# A two-helix minibinder on a TnsA endonuclease-like protein

The binder covered a surface of a TnsA endonuclease-like protein from Sphingobacteriaceae made up of one face of a helix, the neighbouring strands and nearby loops. Nothing was tested at the bench: all structures and effects on binding were computed.

Target sequence: MMPHSENGVQVHFPDNNYFFFGNCAAYKVISAHSVKEMDICWLDTTLNTLWCVELKAFDDPSNAKFLQQDLSSGGIVKYWIDELYKKTLHTLCMLETDRSNTNSCIVQGITDQTIFKLVHLINVLPGQETWLQFIQDELRIMLKPILAIYNVHSLTVIPYSLAKNKAILPWIV

Starting design, 64 residues: SLEEEERRIQEQIEEKLAQMTVVSIEKLMTDDEEDEDEDDEELDRLSAQLRELIRQLREVKRQQ

A model of the two together, with the target as the first chain:
């Protein structure tokens, strides 16, 4: 039960019931086609919930001004939205093709009744926390039909510092 | 002045984003499907208000 850290963001799941798409043989076959995936997935067997988690940093000091101005014109905010969209979509596609548990890298116990919850856990500079909700709003709109098709009940883009400080989820450390 | 109007709209955008954060956290932490649907409806309402504020901000900036 080792903690997992990327981009200054740390999670510590209570058991070893997690997997990385990057370690899957099926993913290695398709990675040459620019497939993007969320970083780690953990199956909570008590709640029958698969958490798919992205650990990302958006911490360049120049971004504070740019994020606010970029609402008017696009640019770097559009790039981040596009990247998170791709990661969400590709993760869901890969889960659906492996849902029958034919890929040995995916943990056992995922069924058609398993609840999917997707979290983009973003390390940002102080003062940028609420602007992630603009990114989440755009993703909600863009992904709405896809989330309905895959029966995903939660897509969240949340600042790492907020999640950690409020103890929103026990595995965010 | 237009500068004061721009600041007022920016403050309203920040307030709206903060409200959306609270609803998103509530939704993330609930297992009740009816409460999730209510949170989604609230997020949709807040989203429409946010987009109107952004439209207003763009118009004020264009006039400057």
């Amino acid at each position: 039960m080792m903690p997992h850290s990327e981009n200054g963001v740390q999670v510590h799941f209570p058991d070893n019931n997690y997997f990385f798409f990057g370690n899957c043989a099926a993913y290695k076959v398709i990675s040459a086609h620019s497939v993007k995936e969320m970083d780690i997935c953990w199956l909570d067997t008590t709640l029958n919930t698969l958490w798919c988690v992205e650990l990302k940093a958006f911490d360049d000091p120049s971004n504070a001004k740019f994020l606010q101005q970029d609402l008017s014109s696009g640019g770097i905010v559009k790039y981040w939205i596009d990247e998170l969209y791709k990661k969400t979509l590709h993760t869901l596609c890969m889960l659906e093709t492996d849902r029958s548990n034919t890929n040995s890298c995916i943990v056992q116990g995922i069924t058609d009744q398993t609840i999917f919850k997707l979290v983009h856990l973003i390390n940002v500079l102080p003062g940028q926390e609420t602007w992630l909700q603009f990114i989440q709003d755009e993703l909600r709109i863009m992904l709405k039909p896809i989330l309905a098709i895959y029966n995903v009940h939660s897509l969240t883009v949340i600042p790492y510092s907020l999640a950690k400080n409020k103890a929103i989820l026990p595995w965010i450390v | 002045s237009l500068e004061e109007e721009e600041r007022r709209i920016q403050e309203q955008i920040e307030e709206k984003l903060a409200q959306m954060t609270v609803v998103s956290i509530e939704k993330l932490m609930t297992d009740d499907e009816e409460d999730e649907d209510e949170d989604d409806e609230e997020l949709d309402r807040l989203s429409a208000q946010l987009r109107e504020l952004i439209r207003q901000l763009r118009e004020v900036k264009r006039q400057q």

## The target helix and the hydrophobic patch beside it

In trial 1, S24E with L43Y was expected to lower affinity. S24 had hydrogen-bonded to target Q133 and Q136, and L43 had rested on target R140. Now E24 formed a salt bridge with R140, while Y43 hydrogen-bonded to target Q133, Q136 and D137. The binder shifted, perhaps to accommodate the larger side chains, and the starting design was kept.

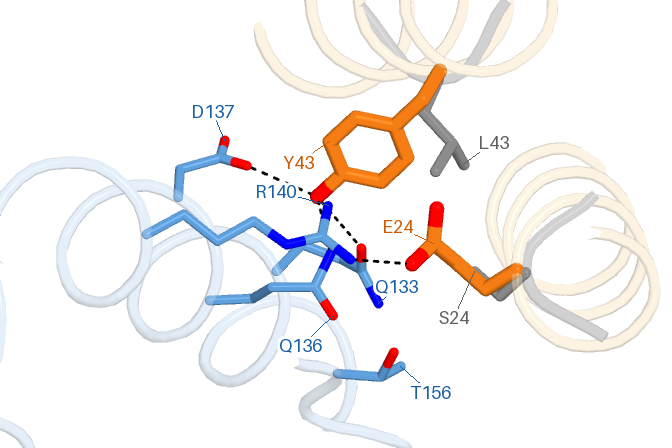
S24E and L43Y near target Q133, Q136, D137 and R140, with old side chains in gray, new ones in orange and target residues in blue. Only one of the repeated predictions is pictured each time, with dashes for its possible hydrogen bonds; the text follows the consensus of the predictions, so the two can differ.

According to the prediction, the L28A variant of trial 2 bound far worse than the starting design. L28 had sat against target W51, T156 and I168, and with alanine no reliable pose emerged. A methyl group was probably too small to cover this largely hydrophobic patch.

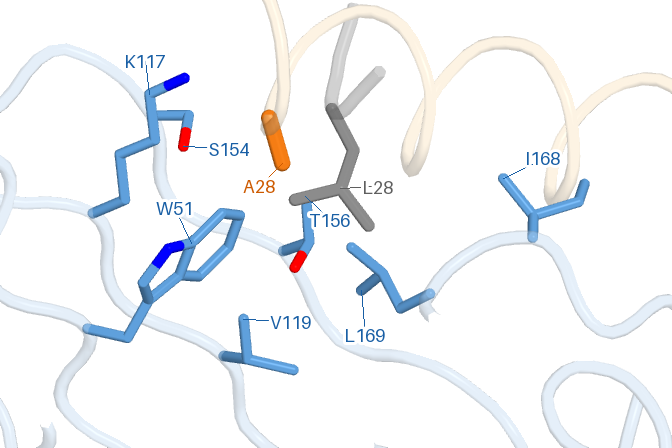
L28A among target W51, V119, T156 and I168.

In trial 3, the predicted affinity of M20K came out far behind the starting design. M20 had lain across target Q133 and D137. Lysine might have paired with the aspartate, yet the complex could not be placed with confidence, suggesting that uncharged packing suited this spot better.

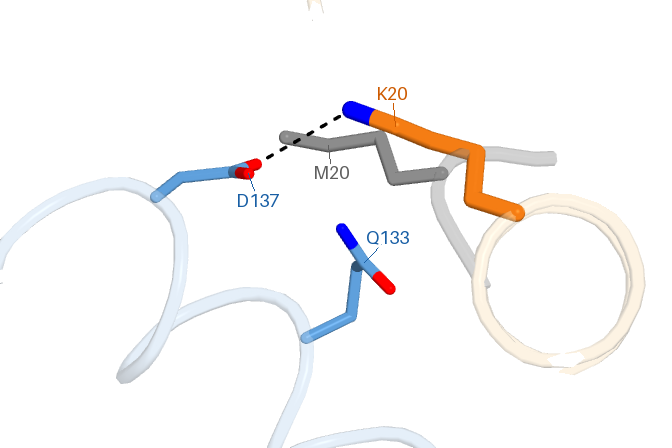
M20K beside target Q133 and D137.

## The rim of the interface

In trial 4, M29Q was expected to raise affinity. Methionine had only packed against target I168. Glutamine kept that contact and added a hydrogen bond to the I168 backbone, a plausible source of the gain. The replacement was carried forward.

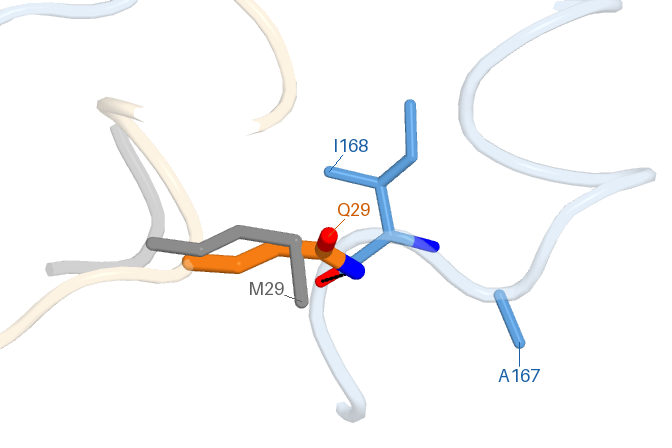
M29Q next to target A167 and I168.

The D44Q and R58V variant of trial 5 was predicted to bind far worse than the best design so far. D44 had formed a salt bridge with target R140, while R58 had hydrogen-bonded to the backbone of target L71 and touched S72. Both charges were removed and no dependable pose remained, though either replacement could have been responsible.

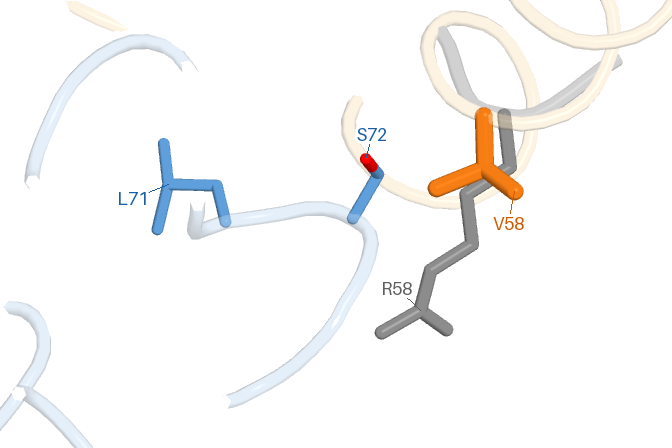
R58V, laid onto the earlier pose, near target L71 and S72.

In trial 6, the modelled affinity of K27L with L50F came out ahead. K27 had hydrogen-bonded to the backbone of target H153, whereas L27 packed on target S154 and made a backbone hydrogen bond to K117. F50 retained leucine's contact with target D137 and also reached F134. Binder L28 gained target V119 as well. Broader nonpolar packing may have helped, and the pair was carried forward without either being tested alone.

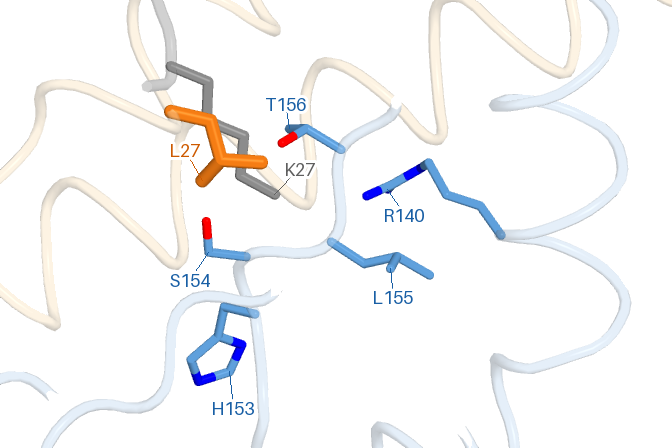
K27L beside target H153, S154 and T156.

In trial 7, Q29Y was expected to weaken binding, and glutamine stayed. Tyrosine made the same packing contact and backbone hydrogen bond with target I168, so the local contacts did not explain the drop. Elsewhere, binder L28 lost target V119 and binder D31 lost target L47, hinting that the ring disturbed the fit nearby.

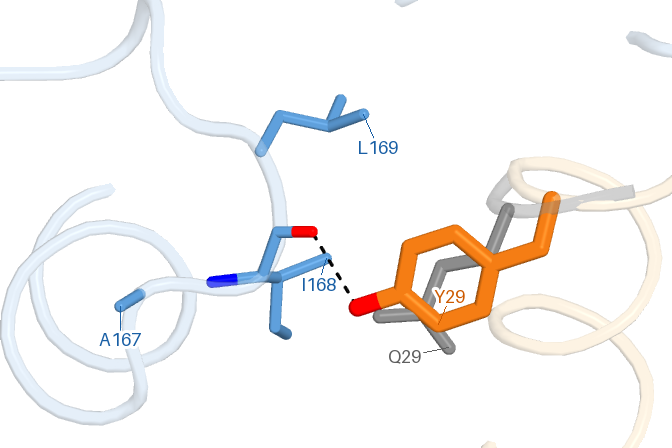
Q29Y near target A167, I168 and L169.

## Charged contacts along the second binder helix

According to the prediction, E36I with R58E in trial 8 bound about as well as the best design so far, and was not kept. E36 had formed a salt bridge with target K117 and touched H153 and S154; isoleucine packed on target I115 and H153 instead. R58 had only grazed target L71, and E58 found no lasting partner. Neither original charge appeared essential in this design.

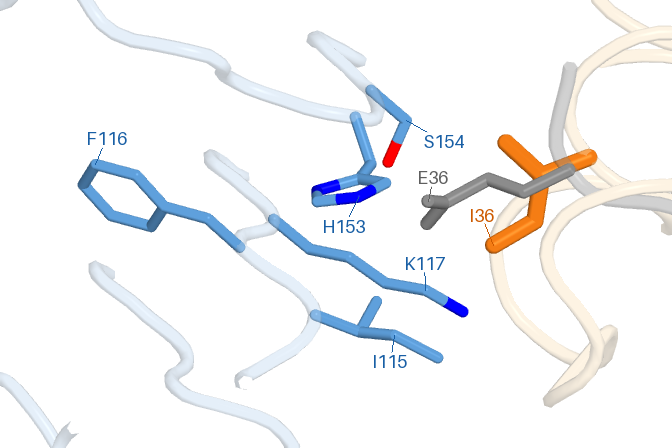
E36I near target I115, K117, H153 and S154.

In trial 9, the computed affinity of E33G with R51K fell far behind. E33 had brushed target I115, N151 and H153, while glycine made no stable contact. R51 had bridged target D137 and E138 and packed on I141, but lysine held only D137. Arginine's broader charged group may have mattered, or glycine may have loosened the start of the helix.

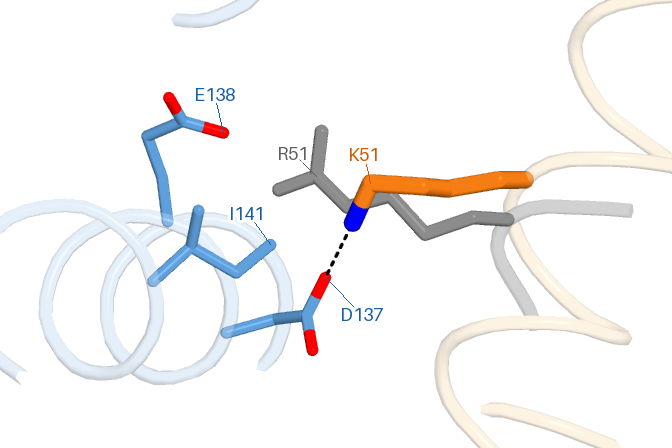
R51K facing target D137, E138 and I141.

In trial 10, L17A with E36Q was expected to leave affinity intact, and the pair was not adopted. L17 had touched target F134, whereas alanine sat against target T130 and Q133. Q36 lost the salt bridge to target K117 but still touched H153, again suggesting that this bridge was dispensable.

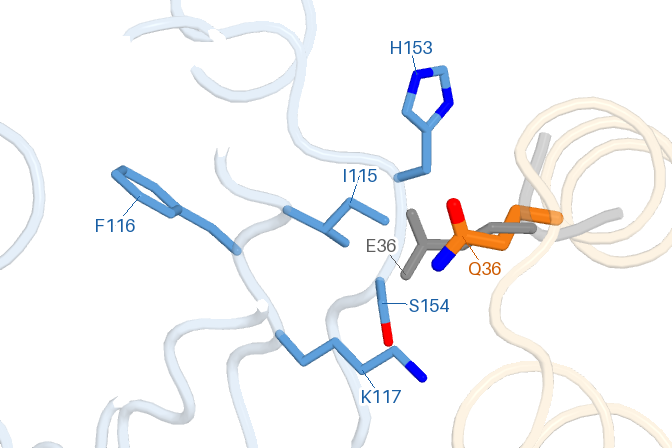
E36Q near target K117, H153 and S154.

## Between the target helix and the strand edge

The S24R and L27F variant of trial 11 was predicted to bind far worse than the best design so far. R24 traded serine's hydrogen bond to target Q136 for packing on Q136 and T156, bringing its positive charge close to target R140. F27 lost leucine's contacts with target K117 and S154 and scarcely reached H153. Charge repulsion and a poorly fitting ring were both possible causes.

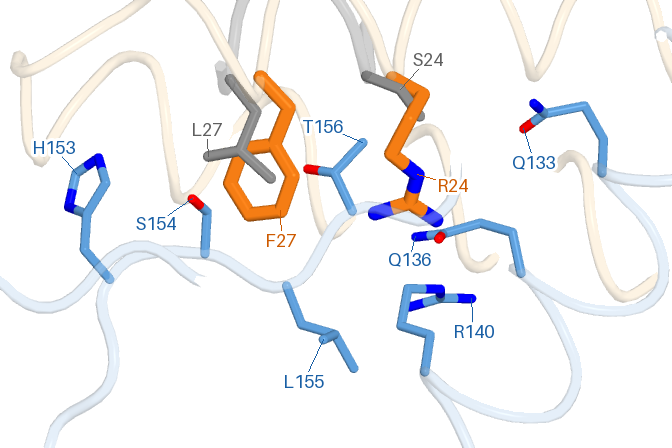
S24R and L27F near target Q136, R140, H153, S154 and T156.

In trial 12, the predicted affinity of L17A with D37R came out ahead, and both were carried forward. A17 again exchanged target F134 for T130 and Q133, and binder M20, T21 and F50 all gained contacts with Q133. R37 packed on target H153 just as aspartate had. The small alanine may have let the helices settle closer, but it had brought no gain alongside E36Q, so the credit stayed with the pair.

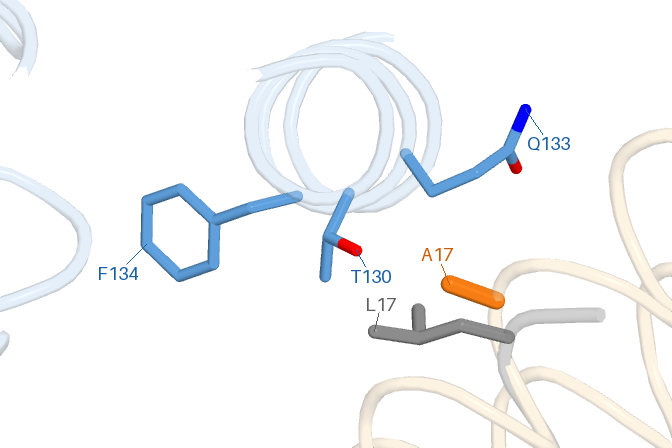
L17A beside target T130, Q133 and F134.

In trial 13, S24D with E36D was expected to lower affinity sharply. D24 kept the hydrogen bond to target Q136 and added one to Q133. The shorter D36 left target K117 for a hydrogen bond to H153, and binder L27 and L28 lost contacts with the target strands. Since the K117 bridge had seemed dispensable earlier, the cost may have come from confining a charge at position 24.

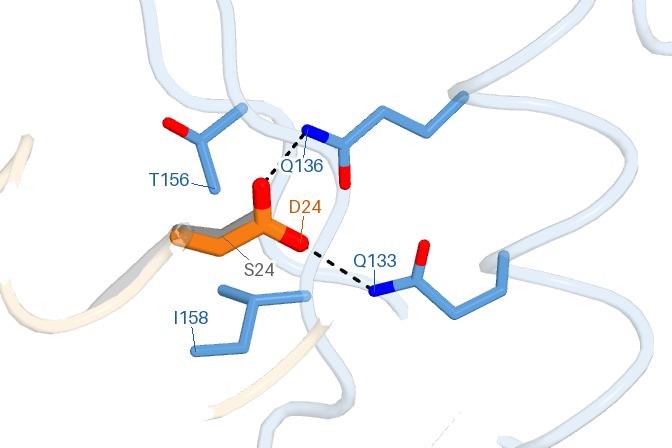
S24D near target Q133, Q136 and T156.

## Packing along the target helix

According to the prediction, Q29I with F50Y in trial 14 bound much like the best design so far, which stayed in place. I29 gave up the hydrogen bond to the backbone of target I168 but packed on both I168 and L169, perhaps an even trade. Y50 kept phenylalanine's contacts with target Q133, F134 and D137 and added a hydrogen bond to the F134 backbone.

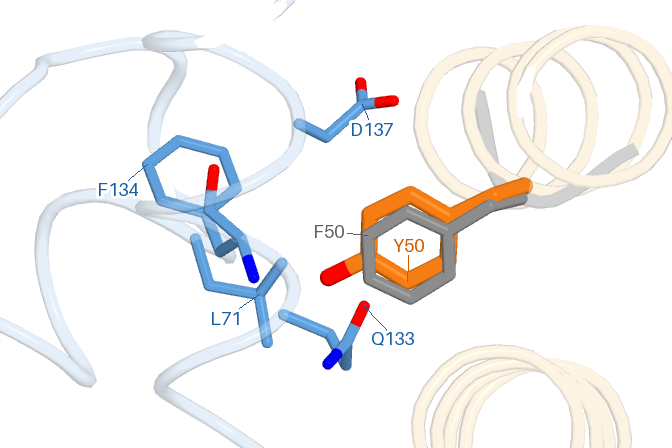
F50Y, from the paired replacement, near target L71, Q133, F134 and D137.

In trial 15, the modelled affinity of F50Y alone came out even, and phenylalanine was retained. The same packing and extra hydrogen bond appeared, so the hydroxyl seemed to add little, possibly because it had to shed water to form that bond. By inference, Q29I had also been roughly neutral.

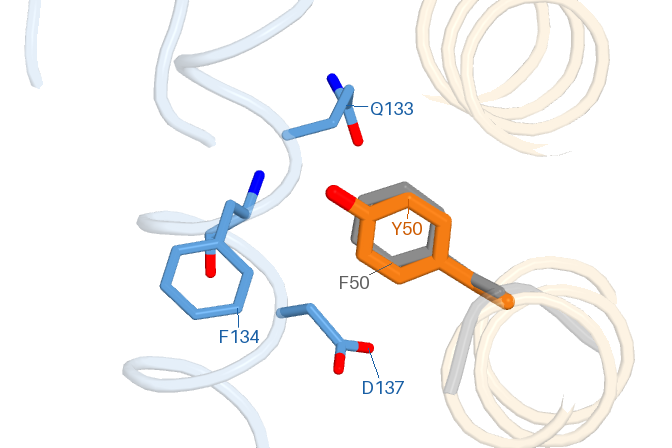
F50Y alone against target Q133, F134 and D137.

In trial 16, L43P was expected to reduce affinity greatly and was dropped. Leucine had packed on target R140, while proline made no consistent contact. Lacking a backbone amide hydrogen, proline probably also distorted the helix carrying binder D40 and D44, both partners of R140.

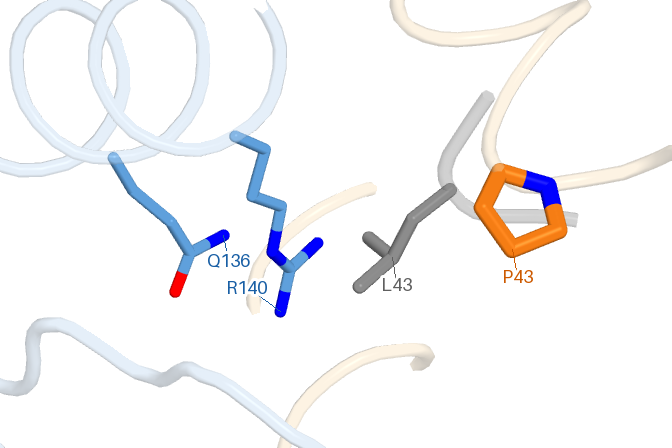
L43P near target Q136 and R140.

## What this surface wants from a binder

The best design overall came from trial 12 and carried L17A, K27L, M29Q, D37R and L50F. It had a confidently modelled interface and was predicted to bind far better than the start.

Final design: SLEEEERRIQEQIEEKAAQMTVVSIELLQTDDEEDEREDDEELDRLSAQFRELIRQLREVKRQQ

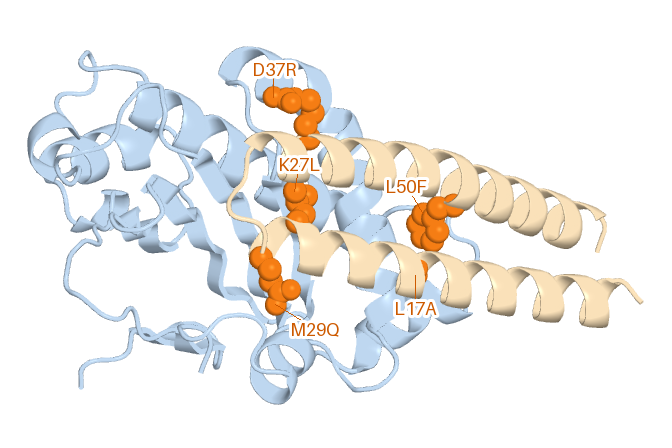
The whole final complex, with the target in pale blue, the binder in pale orange and the replaced side chains as orange spheres.

The predictions favored a sizeable hydrophobic side chain at binder position 28, where leucine covered target W51, V119 and I158. They also favored methionine at 20 against target Q133 and D137, and leucine at 43 against target R140. Position 29 suited glutamine, bonded to the backbone of target I168, and appeared to accept isoleucine. Leucine at 27 with an aromatic ring at 50 was favored as a pair, as was alanine at 17 with arginine at 37.

The best design matched the charges of the target helix, with binder D40 and D44 facing target R140 and K144, and binder R51 facing target D137. It kept a small, neutral serine at 24, as every variant charged there fared worse, though each carried a second replacement. Positions 36 and 58 looked more forgiving.

The predictions argued against alanine at 28, lysine at 20, tyrosine at 29 and proline at 43, and, less directly, against altering D44 or R51. An added hydrogen bond was not enough by itself, and the favored designs generally preserved packing on both the target helix and the strands beside it.